# A nanobody against a DUF1292 domain-containing protein

The surface covered by this nanobody runs from a short helix across neighboring strands of its target, a DUF1292 domain-containing protein from Bacillales. It combines hydrophobic side chains and accessible backbone with many acidic residues. All structures here are models, and every statement about binding rests on a computed assessment of the interface, not on measurement.

Target sequence: MNETYRETSGLTEAFGPDLILEDERGHEEHYRVVTEMEIDQQHYAVLRLHGDPDEEAFLFRVVPDGDGFIVEDVEDDDEWERAAEVYRQIVCRH

Starting nanobody: QVQLVESGGGLVQAGDSLTLSCAASGRTISDYVMGWFRQHPGKEREFVASILRDGITTYYADSVKGRFTISRDDVKNMVYLQMNSLKPEDTAVYYCAAFSSSYRDDYYRLLAYWGQGTQVTVSS

This is the structural model for those sequences.
Amino acid sequence: MNETYRETSGLTEAFGPDLILEDERGHEEHYRVVTEMEIDQQHYAVLRLHGDPDEEAFLFRVVPDGDGFIVEDVEDDDEWERAAEVYRQIVCRH
Amino acid sequence: QVQLVESGGGLVQAGDSLTLSCAASGRTISDYVMGWFRQHPGKEREFVASILRDGITTYYADSVKGRFTISRDDVKNMVYLQMNSLKPEDTAVYYCAAFSSSYRDDYYRLLAYWGQGTQVTVSS
């Protein structure tokens, strides 16, 4: 499906390309922002865990929240698959 | 909550060095990842450097690697940016930033706190 999308940089502009997120155990984890995109006015980010030998990428929804952002899982499979397809198109073009 | 005030900016010549300082108040910086950003005239703010809470792990934009060094002094509640071998393209307003994240069951909340900036001008 040809999605209307654009690459964006809102998280990277606000926090830099290296995000430090505290996991559910309180351990600090370093993510690299690989790609940000907007699909139908919804902001998504693809993050990769720094130093991960498997280079696993994680797709999150990014939502403005006052002076900051909420970064949350995309739990709906159809939403996830649409965003993942856009990411693959971006990667293919580069 | 945390308030940040940058200082140390000014007019310098290409090749000069300059140290920026960021004084934090209201809260200790020990709980924050600290960073420096800059904004060129008419452009969006861009990342320069960050330093993790461990005071050791640092990250730099490619354009400043090897020339700039970020450091922090959690006792004095200060963050520094040492800028060496300055170039005209380093001319910008430099901002200090503090970052926090908090985890909930299914999401992260990210917050950034910004200083008001200090001007650095590098003439050729």

Residues are numbered sequentially along each chain, not by an antibody scheme. All changes were made in the nanobody, and each variant was compared with the parent, the best design up to that point.

## CDR3 along the target's strands

S101I was predicted to weaken binding greatly. Ser101 in CDR3 had hydrogen-bonded to the backbone of target Ile20 and Glu22. Isoleucine is bulkier and has no hydroxyl, so it probably could not substitute, although the variant's placement was too uncertain to show this.

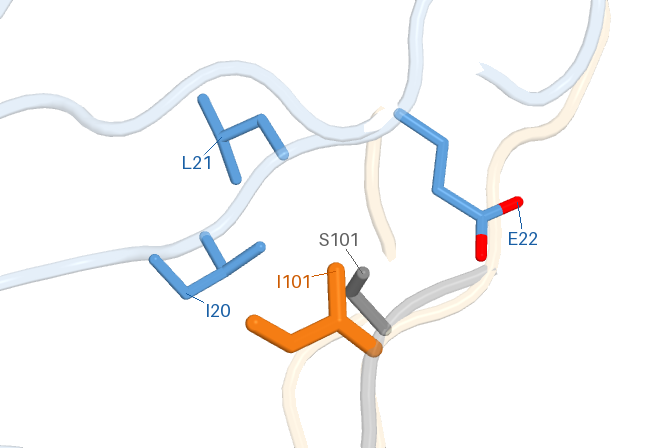
S101I beside target Ile20, Leu21 and Glu22, with the old side chain gray, the new one orange and the target's residues blue. Here and below, any dashes link polar atoms that lie close in one sampled model; the text counts only contacts that most of the models share.

L110V was computed to be unfavorable. Leu110 had nestled against target Phe15, Leu21 and Val71 while its backbone bonded to that of target Phe69. No reliable arrangement emerged with valine, which may be too short to span this hydrophobic patch.

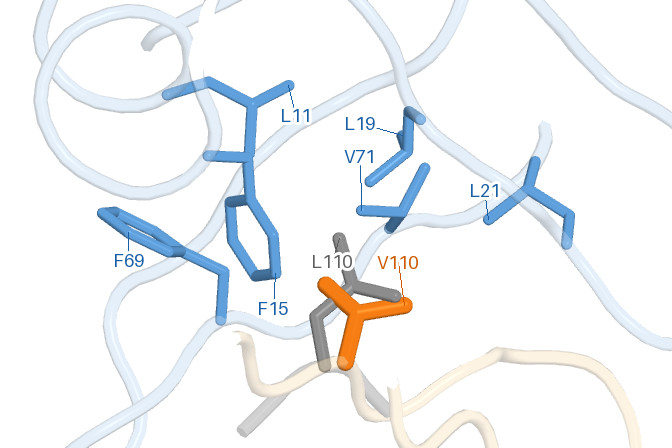
L110V with target Phe15, Leu21, Phe69 and Val71.

Y103K+D106K+Y108H+A112M made the nanobody far less likely to bind, by the model. In the parent, Tyr103 lay against target Asp23 and Glu24, Asp106 near the like-charged Glu75, Tyr108 against Leu21, and Ala112 against Phe15. Lysines might seem suited to such an acidic target, but the variant could not be docked with confidence, and no single change could be blamed.

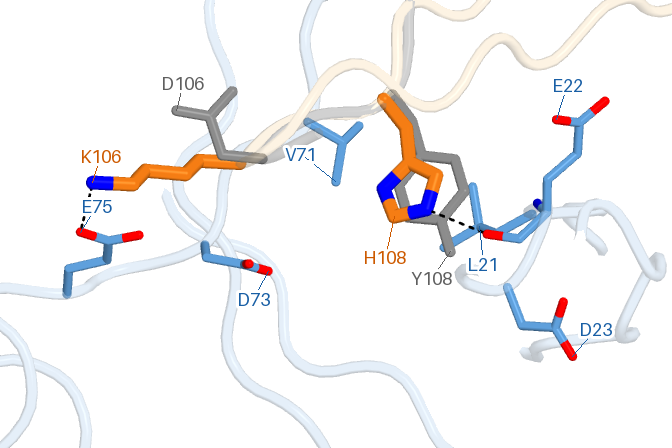
Y108H and D106K with target Leu21, Val71, Asp73 and Glu75.

## The target's helix and the CDR2 contact

F99L was predicted to strengthen binding, and this variant became the parent. Leucine rested against target Phe15, as the phenylalanine at this CDR3 position had. The smaller side chain may have fitted more easily, but the unchanged contact did not explain the gain.

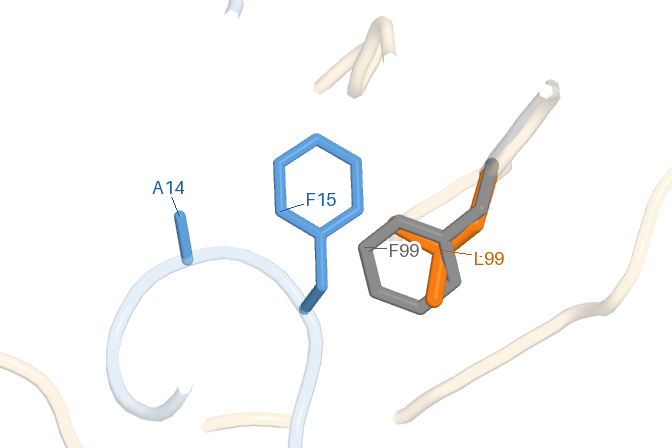
F99L next to target Ala14 and Phe15.

L52A, in CDR2, was computed to be favorable and was carried forward. Leu52 had leaned on target Ile20, whereas alanine only grazed Ile20, Glu28 and His30. Elsewhere, nanobody Thr57 gained contact with target His30, Tyr59 with His50, and Leu110 with Leu19, although Ser101 lost its bond to the Ile20 backbone. Removing bulk apparently let the surrounding residues settle closer to the target.

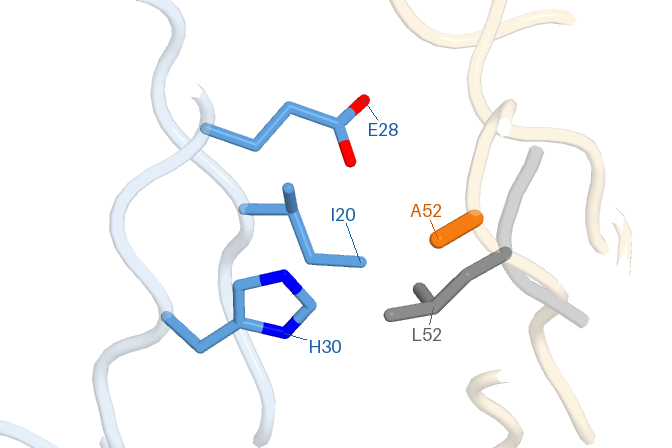
L52A with target Ile20, Glu28 and His30.

With S50D, predicted binding weakened sharply. Ser50 in CDR2 had made no lasting contact, and the aspartate just brushed target Asp18 and Ile20. A carboxylate between an acid and a hydrophobic side chain probably paid for repulsion and lost hydration with nothing in return.

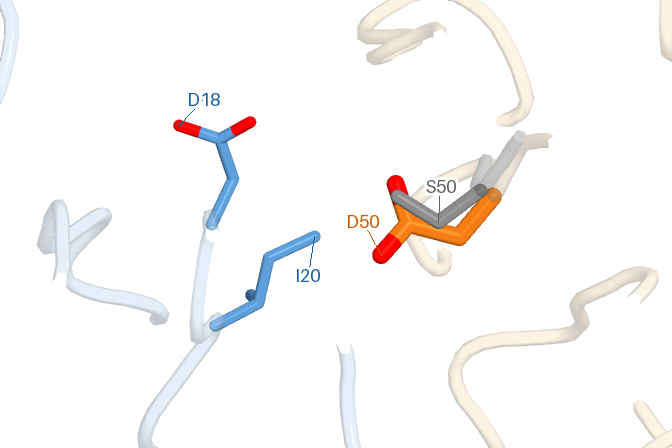
S50D near target Asp18 and Ile20.

## The far end of CDR3

L110Y was computed to be highly unfavorable. Tyrosine kept the backbone bond and the contacts with target Phe15, Leu19 and Leu21, but lay against Phe69 instead of Val71. Nanobody Phe47 also parted from target Pro17, and Leu99 from Phe15, suggesting that the large ring pushed nearby surfaces apart.

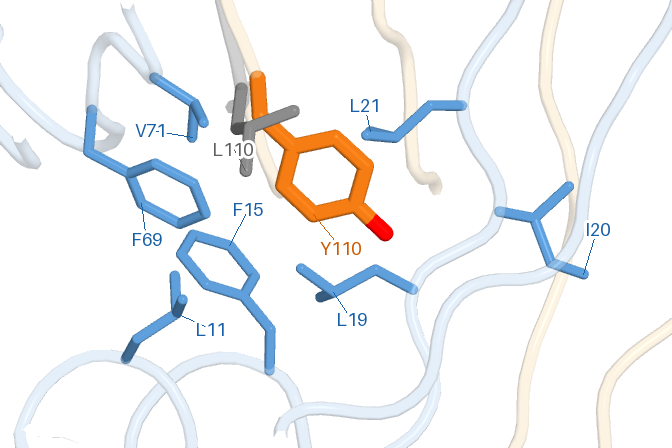
L110Y among target Phe15, Leu19, Leu21, Phe69 and Val71.

R109T left the nanobody less likely to bind, by the model. Arg109 had formed a salt bridge with target Asp65, while threonine made only glancing contact with Asp65, Phe69 and Ile70. Nanobody Arg53 also lost its hydrogen bond to the backbone of target Gly26. The short side chain apparently offered little to replace the arginine's interaction.

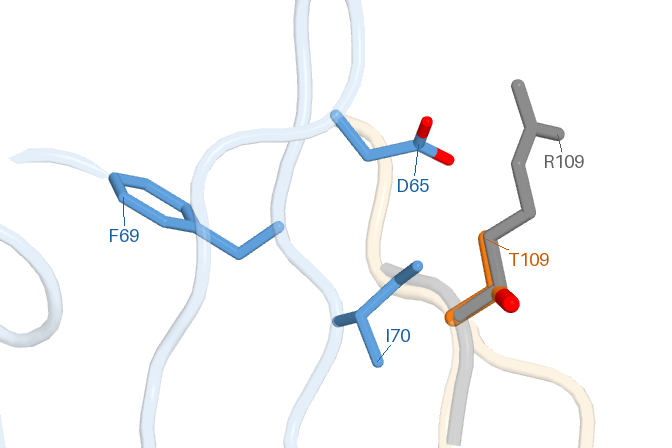
R109T with target Asp65, Phe69 and Ile70.

Y108D was predicted to weaken binding substantially. In this parent, Tyr108 lay on target Leu21, hydrogen-bonded to Glu29 and paired its backbone with Val71. Aspartate kept the Leu21 and Val71 interactions but exchanged the Glu29 bond for one to the Glu22 backbone. Nanobody Tyr103 gained contact with target Glu22, while Tyr59 left Ile20 and His50, and Arg53 left Gly26. A small acid was probably a poor cover for a leucine surrounded by carboxylates.

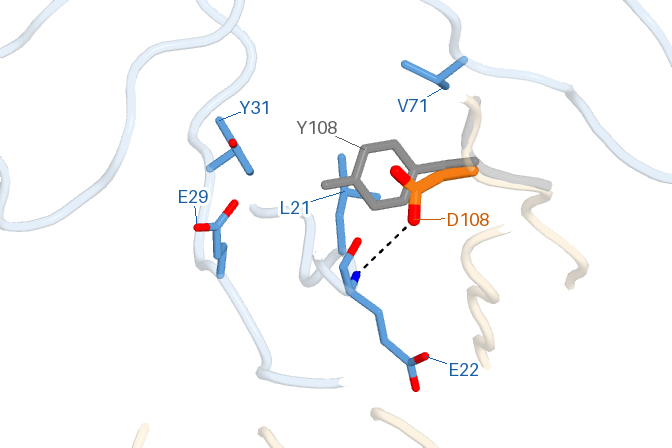
Y108D with target Leu21, Glu22, Glu29 and Val71.

Y108K, too, was computed to be strongly unfavorable. Lysine retained target Leu21 and the Val71 backbone pairing but made no bond to Glu29. CDR2 again loosened, with Arg53, Thr57 and Tyr59 losing target Gly26, His30 and His50, respectively. Since both charges fared badly, the tyrosine's broad ring and hydroxyl were probably what suited this site.

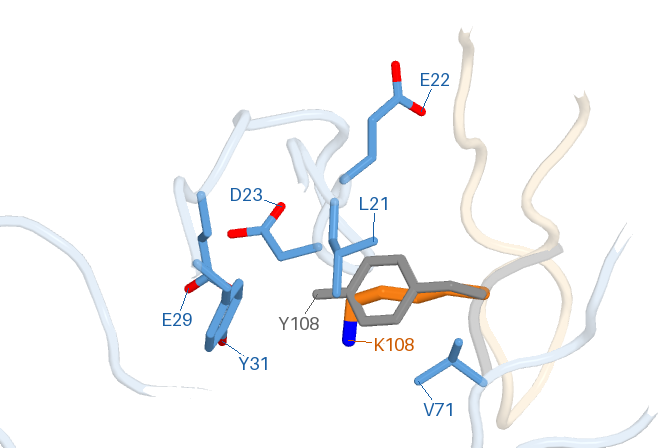
Y108K with target Leu21, Glu29 and Val71.

## The flanks of the interface

By the model, T57I+Y59R+Y103Q+A112G was much less likely to bind. Nanobody Thr57 had touched target His30, and Tyr59 had spread over Asp18, Ile20, His30 and His50, hydrogen-bonding to His30. In CDR3, Tyr103 had met target Asp23 and Glu24, and Ala112 had met Phe15. The variant had no dependable binding geometry. Losing Tyr59's wide contact was a plausible cause, but it could not be separated from the other changes.

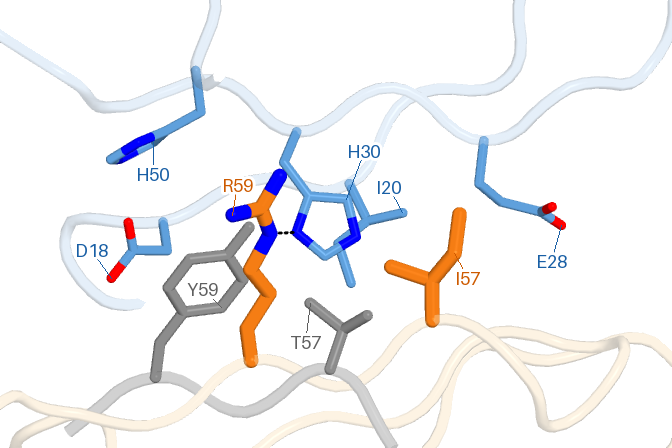
Y59R and T57I with target Asp18, Ile20, His30 and His50.

S100T+R104Y+R109E+L111E was predicted to strengthen binding, and all four CDR3 changes passed into the parent. Thr100 lightly touched target Phe15, where serine had made no stable contact, and position 104 remained without a partner. Glu111, like the leucine before it, skimmed target Phe15 and Gly68. Glu109 gave up the salt bridge and sat near the like-charged target Asp65, but leaned on Ile70. Nanobody Asp106 gained a backbone hydrogen bond with target Asp73. No one change could be credited, but the salt bridge was evidently dispensable in this combination.

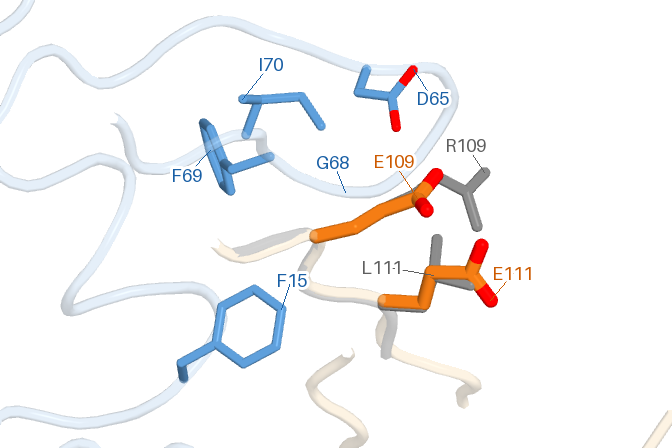
R109E and L111E with target Phe15, Asp65, Gly68 and Ile70.

## Around target Phe15

The model judged L110M unfavorable for binding. Methionine preserved the leucine's contacts and also reached target Leu11, yet nanobody Trp114 lost contact with target Ala14, and Glu109 with Ile70. The longer, more flexible chain may have fitted less snugly despite its extra reach.

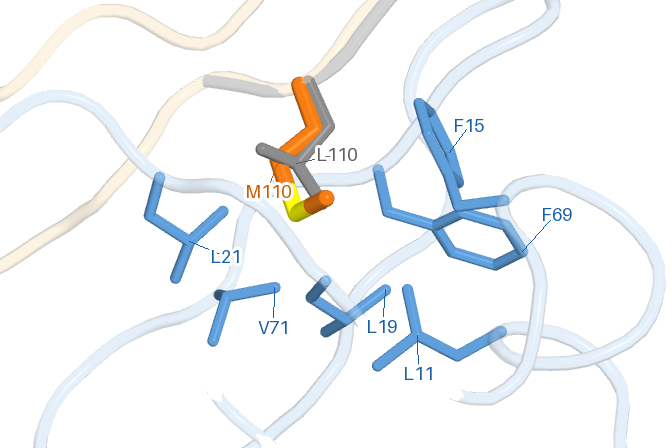
L110M with target Leu11, Phe15, Leu19, Leu21 and Val71.

L99H made binding more likely, by the model, and was kept. Histidine held the contact with target Phe15 and added a hydrogen bond to the backbone of Ala14. Nanobody Phe37 gained contact with target Gly16, while Glu109 slipped off Ile70 and Glu111 approached the like-charged Asp65. The benefit plausibly came from a compact ring that could both pack and hydrogen-bond at the end of the helix, as neither leucine nor phenylalanine could.

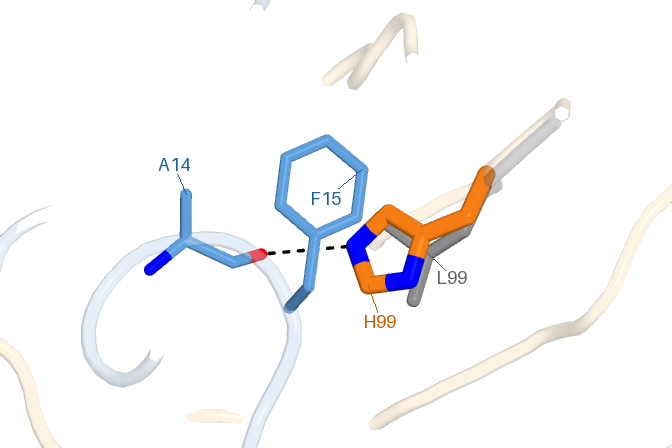
L99H beside target Ala14 and Phe15.

L110R brought a large drop in predicted binding. The leucine had sat among target Phe15, Leu19, Leu21 and Val71, and with arginine the model found no convincing complex. Burying a charge among these nonpolar side chains would probably be costly.

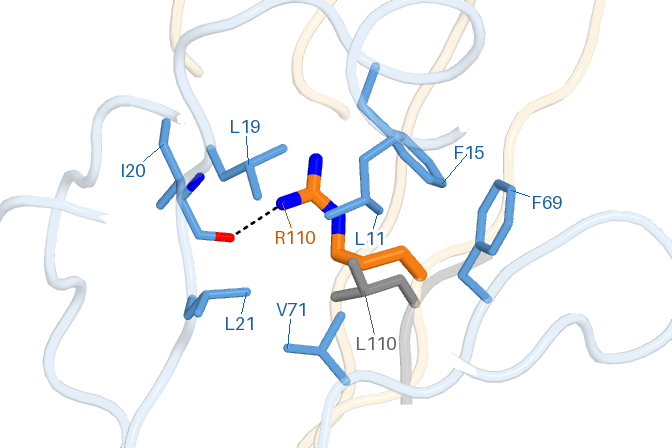
L110R with target Phe15, Leu19, Leu21 and Val71.

## The edge near target Glu75

D106Y left predicted binding about the same, and the parent was retained. Asp106 had bonded through its backbone to target Asp73 while lying near the acidic Glu75. Tyrosine lost the bond and the like-charge pairing, and only grazed target Glu72 and Asp73. The effects may have cancelled, or each may have been small.

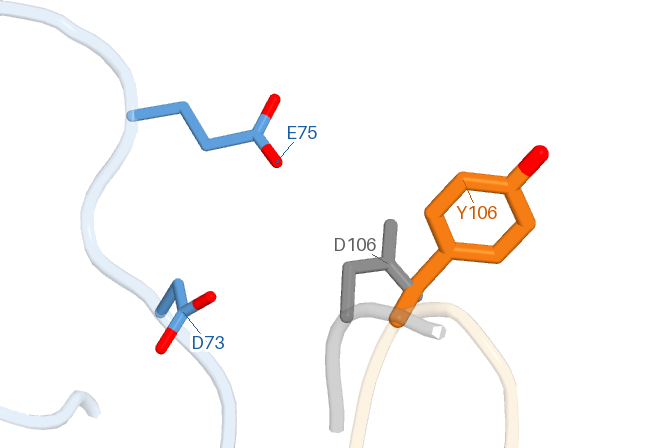
D106Y near target Asp73 and Glu75.

D106R was likewise computed to be roughly neutral and was not adopted. Arginine kept the backbone bond to target Asp73 and lay against Glu75, forming a salt bridge with it, while nanobody Glu111 moved away from target Asp65. The better charge pairing gave no clear benefit, perhaps because water screens charges at this edge.

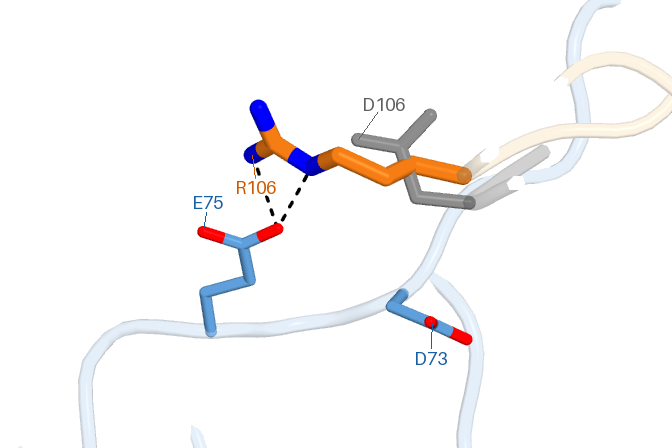
D106R near target Asp73 and Glu75.

## What this target wants from a binder

The best design carried L52A+F99H+S100T+R104Y+R109E+L111E. It was predicted to bind far more strongly than the starting nanobody, with a confidently modelled interface.

Final nanobody: QVQLVESGGGLVQAGDSLTLSCAASGRTISDYVMGWFRQHPGKEREFVASIARDGITTYYADSVKGRFTISRDDVKNMVYLQMNSLKPEDTAVYYCAAHTSSYYDDYYELEAYWGQGTQVTVSS

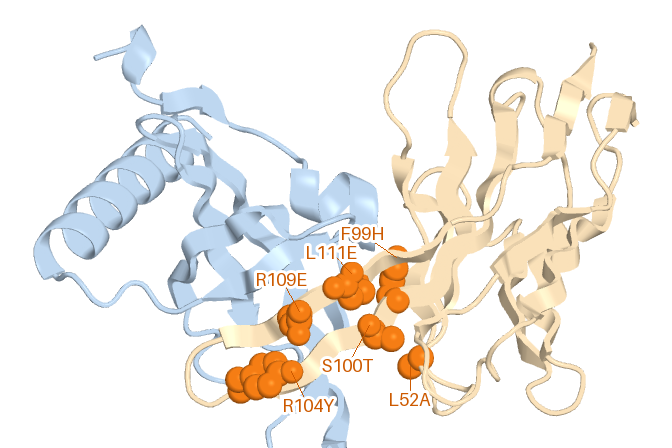
The final complex, with the target pale blue, the nanobody pale orange and side chains that differ from the start as orange spheres.

The predictions favored a CDR3 that paired its backbone with target Phe69 and Val71 and placed Leu110 against target Phe15, Leu19, Leu21 and Val71. Shorter, longer, aromatic and charged replacements for that leucine all fared worse. They also favored tyrosine at nanobody position 108 over target Leu21, a small serine at 101 bonding to the target backbone, and histidine at 99 beside the helix.

In CDR2, the model preferred a small side chain at 52 and serine over aspartate at 50. Nanobody Tyr59 covered target Asp18, Ile20, His30 and His50, Arg53 paired with Glu22 and Glu28, and framework Phe37, Phe47 and Trp114 lay along the helix and the loop after it. None of these was tested alone.

The predictions argued against bulk at nanobody position 101, charge at 108 or 110, an acid at 50, and threonine in place of Arg109. The target's acidity was a poor guide by itself: a new salt bridge from position 106 made little computed difference, and acids at 109 and 111 were tolerated as part of a favorable combination.